The starting design is a nanobody that sits against a largely helical patch of a bacterial RNase III domain-containing protein, mainly through CDR2 and CDR3.

Target: MSYIRQAFYHPSYTNEQGWDRTKSNEVLEYLGDAVYELIVRKIIWERYPDKDEGWQTQKKNEFTNQRFQAELSRRNHLTDNLHLGRGEEMSGGKDKDSILAQTLEALVGAIFLEYGYDYTEELLKRMLDEYLGSGEDRN

Starting nanobody: DVQLVESGGGVVQPGGSLRLSCVASGYDSSIDDMGWYRQAPGKEREKVAHITSRTLTLYADSAKGRFTISRDESKNTVYLQMNSLRPEDTAAYYCRAEFDFDEPDYWGQGTLVTVSS

Co-folded model of the target and the binder:
């Protein structure tokens, strides 16, 4: 089983199957949280070299908060592949910001493990491209 | 009893195109994750492309911009359209189907692609 497939296995699904917790996307989210943050910081560092640390931190926070990550998940249709337990699905789990953000970070972790850092960075750059140009007046 | 049968391999000149097909049979439910892998002589098998049950597609760097993975769920078939082929694309190409943790992954027998000048 690939990490890409595992990134879409929410713990509620794996619990219903009686599988070990290491088969859920939690362990991929753990790694993906760090990889996502690193890549976002690096993109901002490269794009805005004339901005000070405080500005760059505020800009980074725009892309690393749960609400934004959930929006990015929706835009990229990540919920279409998500496996949820029956109770979680019936309670609207595919619409919960926490689950959508978790899925995004788990996918980032999975892609990092299978395809490497450079691939993951390129993918995130494409996903973030429209947001990085929005509202900016520096060119 | 799940079987994957690749076809569409052959000999082409650099810059040419091929379309590989992988037909799945012996399976009662939809296949969620499908992929193409390749193995050149003396090299390890490597990922080429991956498609999920919905349409999330991922490509190895060597394939990006030249290869397109797609699926036809009504025929249980996955395709790899290969354009702008290069000699380094010469390999046996394998189809892979992934299932839940407690089931084995399935592999086709492979189809040979040769790109020669």
């Amino acid at each position: 089983m690939s990490y890409i497939r595992q990134a879409f296995y929410h713990p509620s699904y794996t619990n219903e199957q009686g599988w070990d917790r290491t088969k859920s996307n939690e362990v991929l989210e753990y790694l993906g949280d760090a990889v996502y943050e690193l890549i976002v910081r690096k993109i901002i560092w490269e794009r805005y070299p004339d901005k000070d640390e405080g500005w760059q931190t505020q800009k980074k926070n725009e892309f690393t908060n749960q609400r934004f990550q959930a929006e990015l998940s929706r835009r990229n249709h990540l919920t279409d592949n998500l496996h949820l337990g029956r109770g979680e699905e019936m309670s609207g789990g595919k619409d919960k910001d926490s689950i959508l953000a978790q899925t995004l970070e788990a996918l980032v972790g999975a892609i990092f493990l299978e395809y490497g850092y450079d691939y993951t960075e390129e993918l995130l750059k494409r996903m973030l491209d429209e947001y990085l140009g929005s509202g900016e007046d520096r060119n | 009893d799940v079987q994957l049968v690749e076809s569409g391999g052959g000999v082409v000149q650099p810059g040419g195109s091929l379309r590989l097909s992988c037909v799945a049979s012996g399976y009662d439910s939809s296949i969620d994750d499908m992929g193409w892998y390749r193995q050149a002589p003396g090299k390890e098998r490597e990922k080429v492309a991956h498609i999920t049950s919905r349409t999330l597609t991922l490509y190895a760097d060597s394939a990006k911009g030249r290869f397109t993975i797609s699926r036809d769920e009504s025929k249980n078939t996955v395709y790899l359209q290969m354009n702008s082929l290069r000699p380094e694309d010469t390999a046996a190409y394998y189809c892979r189907a992934e299932f839940d943790f407690d089931e084995p992954d399935y592999w086709g027998q492979g189809t040979l692609v040769t790109v020669s000048s």

In CDR2, Leu56 rests on target Phe8 and Leu107, and Leu58 on target Ile4, Ile111, Tyr115 and Tyr119. Asp33 in CDR1 and Asp100 in CDR3 form salt bridges with target Arg5, while Phe101 lies against target Trp19 and Lys23. Numbering is sequential along each chain, with no antibody scheme. All structures and binding effects here are computed, not measured.

The first design puts asparagine in place of Arg54 and arginine in place of Leu58, and ranks far worse than the start. It has no reliable pose. Arg54 has no steady contact to lose, so the likelier cause is the charge brought into Leu58's hydrophobic site.

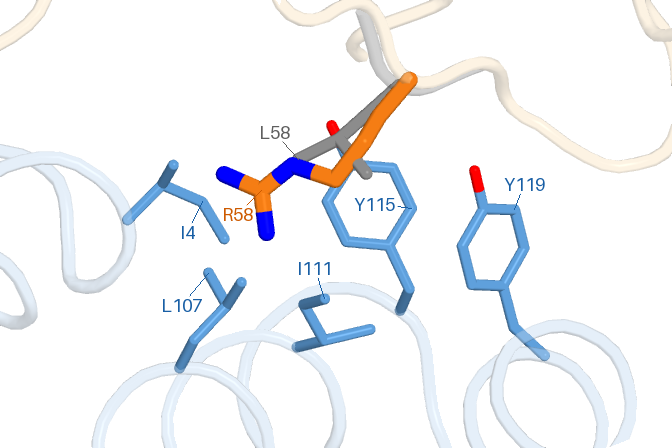
Arginine (orange) in place of Leu58 (gray), overlaid on the starting pose, with target Ile4, Ile111, Tyr115 and Tyr119 in blue. Here and below, any dashes link polar atoms that lie close in one sampled model; the description keeps to bonds found in a majority of the models.

With tryptophan in place of Asp33 and valine in place of Phe101, the modelled interface deteriorates. Trp33 meets target Ile4, while Val101 leaves target Trp19 and Lys23 and only grazes Arg5 and Tyr9. Both salt bridges to target Arg5 disappear, which probably outweighs a new one between Arg54 and target Asp80.

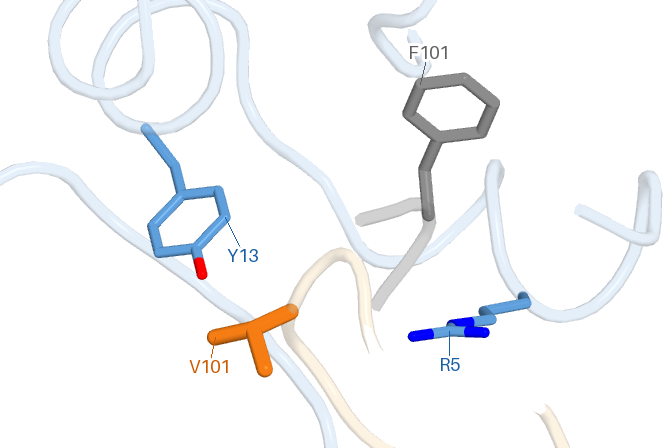
Valine in place of Phe101, in the new pose, near target Arg5 and Tyr13.

Next come isoleucine in place of Asp32, serine in place of Thr55, glycine in place of Phe101 and glutamate in place of Asp105. This design ranks far worse. Of these residues, only Phe101 has substantial target contacts beforehand, but without a trustworthy new pose the cause stays open.

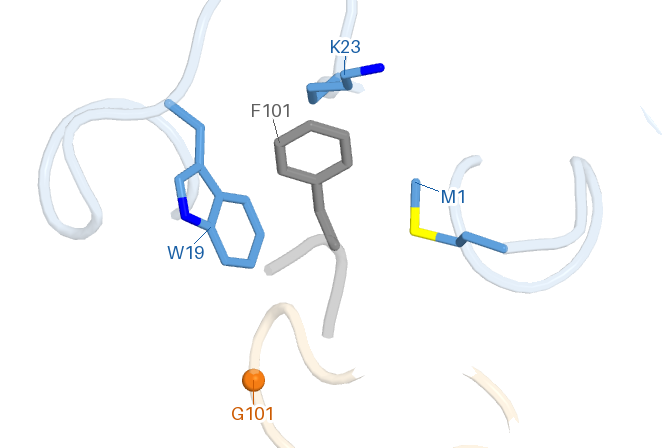
Glycine in place of Phe101, on the starting pose, near target Trp19 and Lys23.

Glutamate in place of Asp33, lysine in place of Ser53, glycine in place of Leu58 and glutamate in place of Asp102 are predicted to weaken binding greatly. No clear pose emerges. Glycine would empty Leu58's hydrophobic site, though the longer acids may also fit poorly against target Arg5 and Trp19.

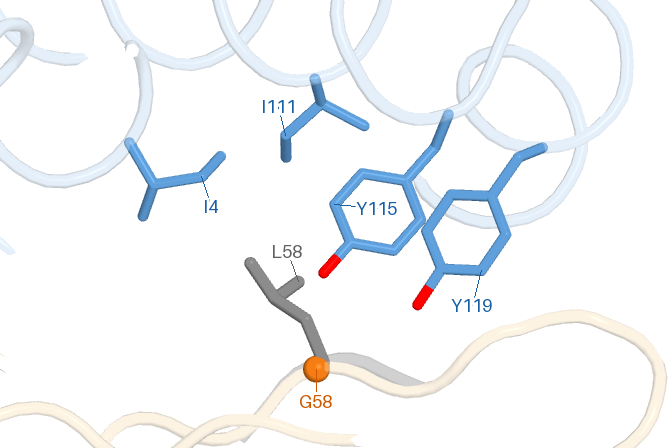
Glycine in place of Leu58, on the starting pose, among target Ile4, Ile111, Tyr115 and Tyr119.

A design with asparagine in place of Ser53 and arginine in place of Asp105 ranks far worse. The original residues merely brush target Asn81 and Met1, respectively, so the contacts do not explain why its placement becomes uncertain.

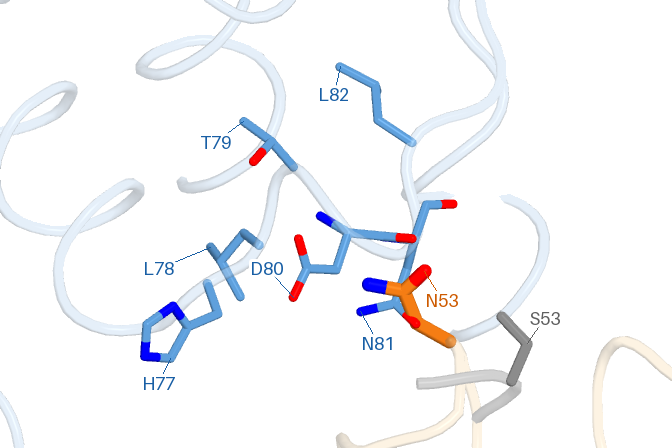
Asparagine in place of Ser53, on the starting pose, beside target Asp80 and Asn81.

With leucine in place of Ser53, methionine in place of both Tyr59 and Asp105, and tyrosine in place of Phe101, the modelled interface deteriorates sharply. Tyr59 bonds to target Tyr119 through its backbone, and tyrosine at 101 keeps an aromatic ring, so neither contact need be lost. The unresolved pose offers no explanation.

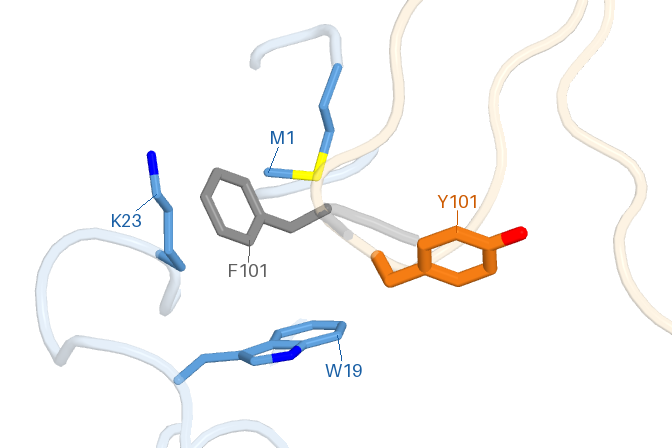
Tyrosine in place of Phe101, on the starting pose, near target Trp19 and Lys23.

Phenylalanine in place of Asp32, serine in place of Arg54, histidine in place of Tyr59 and proline in place of Glu98 together rank worse. The pose is uncertain, but proline cannot reproduce Glu98's hydrogen bonds to target Ser2 and may distort CDR3.

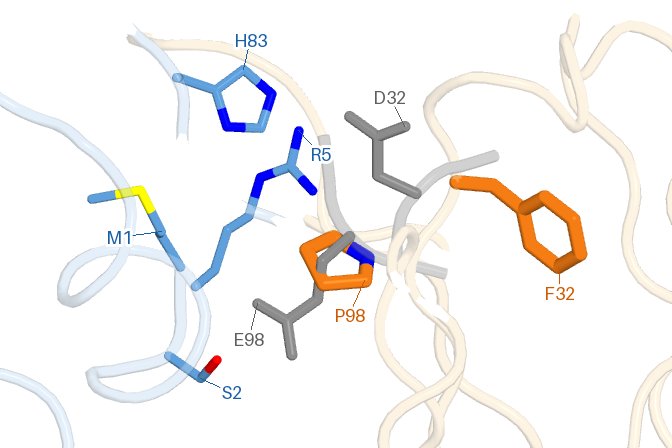
Proline in place of Glu98 and phenylalanine in place of Asp32, on the starting pose, near target Ser2, Arg5 and His83.

Putting methionine in place of Leu56 and glutamate in place of Asp100 is predicted to weaken binding greatly. Besides pairing with target Arg5, Asp100 hydrogen-bonds to target Tyr9 and Tyr13. An extra methylene might upset that network in this version of CDR3, though there is no dependable pose to check.

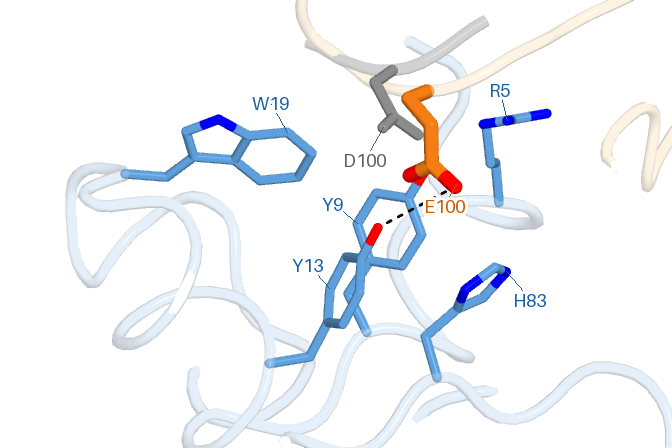
Glutamate in place of Asp100, with target Arg5, Tyr9, Tyr13, Trp19 and His83.

Another design has glycine in place of both Arg54 and Phe101, glutamate in place of Asp100 and aspartate in place of Glu103. It ranks far better and replaces the start as the current lead. Gly54 gains a backbone hydrogen bond to target Asn81, and Gly101 trades ring packing for backbone bonds to target Arg5 and Tyr9. Glu100 keeps the bond to target Tyr13 and leans on target His83, while position 103 still has no steady contact.

Positions 33 and 100 lose their salt bridges, but Asp32 now pairs with target Arg5 and bonds to target Tyr9 and His83. The glycines plausibly let the loops settle closer. Glu100 and Gly101 each appear in a far worse design above, so their effects seem to depend on the accompanying substitutions.

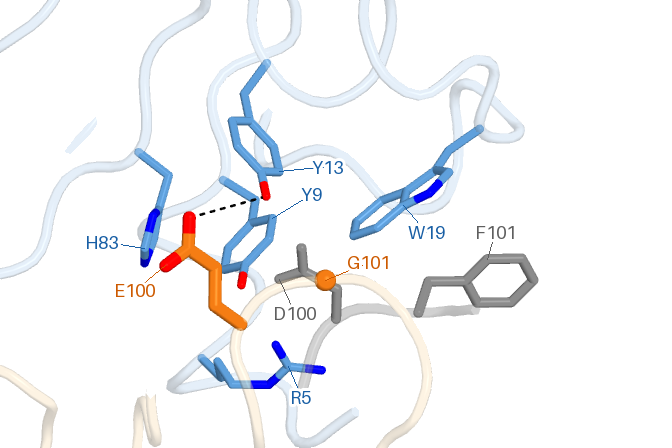
Glutamate in place of Asp100 and glycine in place of Phe101, in the new pose, with target Arg5, Tyr9, Tyr13 and His83.

Against this lead, tyrosine in place of Asp32 with glutamate in place of Leu58 ranks far worse. No convincing pose is found. Either could be responsible: one removes an acid paired with target Arg5, and the other brings charge into the hydrophobic site.

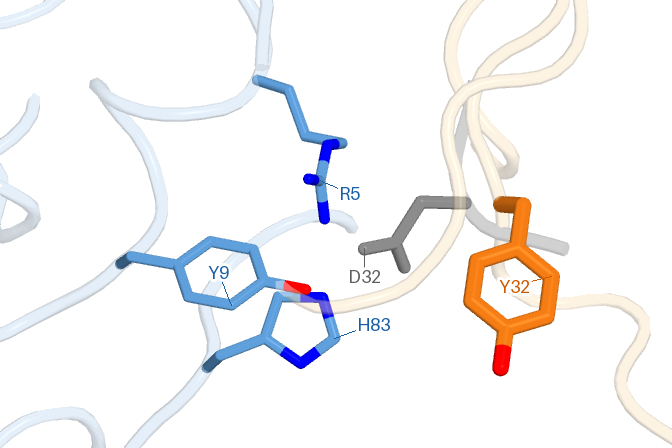
Tyrosine in place of Asp32, on the earlier pose, near target Arg5, Tyr9 and His83.

With valine in place of Thr52 and leucine in place of Pro104, the modelled interface deteriorates greatly. Valine touches target Ile4 and Phe8 but lacks the hydroxyl with which Thr52 bonds to target Asn81. Gly54's bond to that residue goes too, as does Glu100's to target Tyr13. Lost polar anchoring is a likely cause, although Leu104, with no steady contact, could act through loop shape.

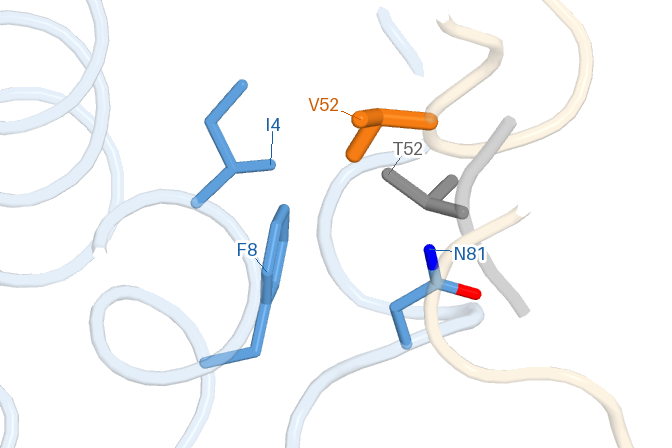
Valine in place of Thr52, with target Ile4, Phe8 and Asn81.

Methionine in place of Leu56 and glycine in place of Pro104 are predicted to strengthen binding, and both join the current lead. Met56 covers target Phe8 and Leu107 as leucine does. Gly104 only skims target Arg5, but CDR3 rearranges: Asp103 reaches target Trp19, Asp102 takes over Gly101's backbone bond to target Arg5, and Gly101 replaces Glu100 in bonding to target Tyr13. A freer loop may be the benefit, though the two substitutions cannot be separated.

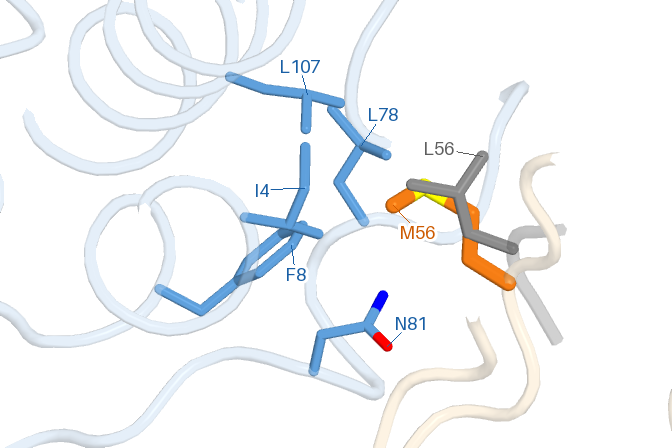
Methionine in place of Leu56, with target Phe8, Leu78 and Leu107.

Adding alanine in place of Met34 and serine in place of Thr55 improves the modelled interface, and both are kept. Position 34 in CDR1 has no steady contact either way, and 55 stays at the fringe of target Asn81. Elsewhere, Asp103 gains a backbone-to-backbone bond with target Met1, while some contacts with target His83 and Tyr13 are lost. The gain has no clear explanation in these contacts.

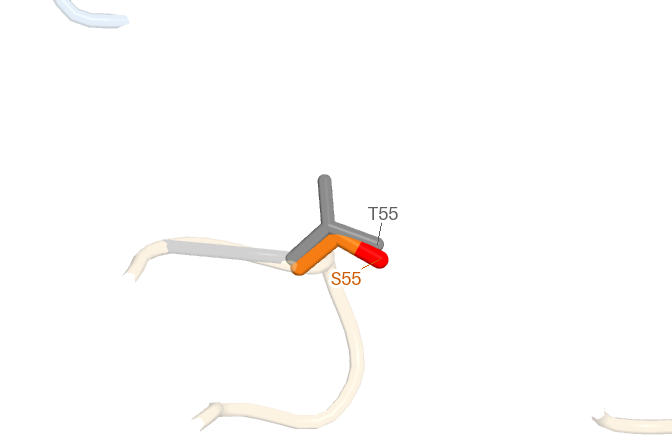
Serine in place of Thr55, with no target residue near enough to draw.

Asparagine in place of Ser53 with arginine in place of Asp103 ranks worse than the current lead. Position 53 keeps the same marginal contacts. Arg103 still meets target Met1 and Trp19 but loses aspartate's salt bridge to target Lys23, making the charge reversal the likelier cause.

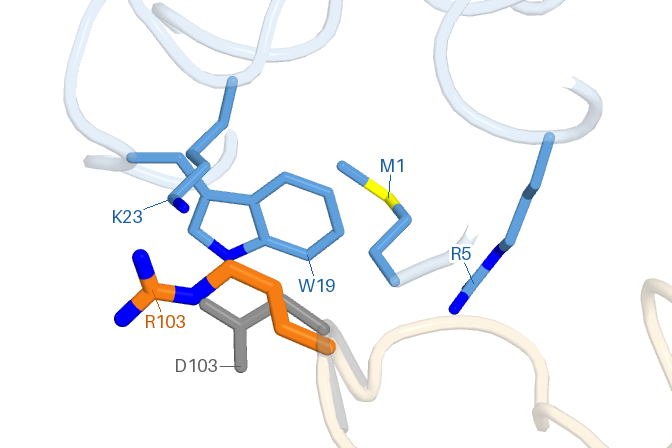
Arginine in place of Asp103, with target Met1, Trp19 and Lys23.

Leucine in place of Asp33, threonine in place of Tyr59, and phenylalanine in place of both Glu98 and Gly101 are predicted to weaken binding greatly. The nanobody cannot be placed reliably. Losing Glu98's bonds to target Ser2 and its salt bridge to target Arg5 probably hurts, and a ring at 101 may crowd the rearranged loop.

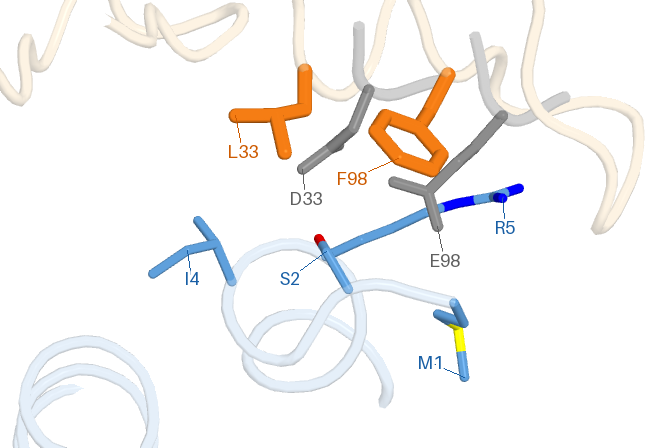
Phenylalanine in place of Glu98 and leucine in place of Asp33, with target Ser2, Ile4 and Arg5.

The best design overall carries Ala34, Gly54, Ser55, Met56, Glu100, Gly101, Asp103 and Gly104. It ranks far better than the start, with a confidently predicted interface.

Final nanobody: DVQLVESGGGVVQPGGSLRLSCVASGYDSSIDDAGWYRQAPGKEREKVAHITSGSMTLYADSAKGRFTISRDESKNTVYLQMNSLRPEDTAAYYCRAEFEGDDGDYWGQGTLVTVSS

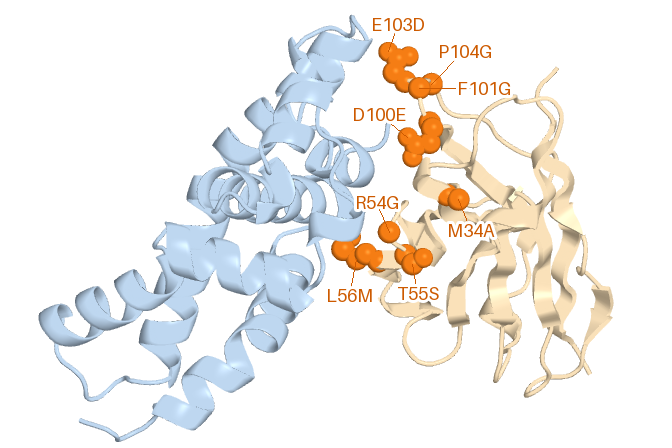
The final complex, with the target pale blue, the binder pale orange and side chains that differ from the start as orange spheres.

Against this target, the predictions favor a hydrophobic CDR2 anchor: leucine at 58 against target Ile4, Ile111, Tyr115 and Tyr119, and methionine or leucine at 56 against target Phe8 and Leu107. Beside it, they favor Thr52's hydroxyl and Gly54's backbone for bonding to target Asn81.

They also favor acids at 32 and 98 for target Arg5 and at 103 for target Lys23, in a CDR3 whose glycines at 101 and 104 seem to help its backbone make hydrogen bonds. Although every substitution is tested in combination, the predictions argue against charge or glycine at 58, hydrophobic replacements for the acids around target Arg5, losing the hydroxyl at 52, and positive charge at 103.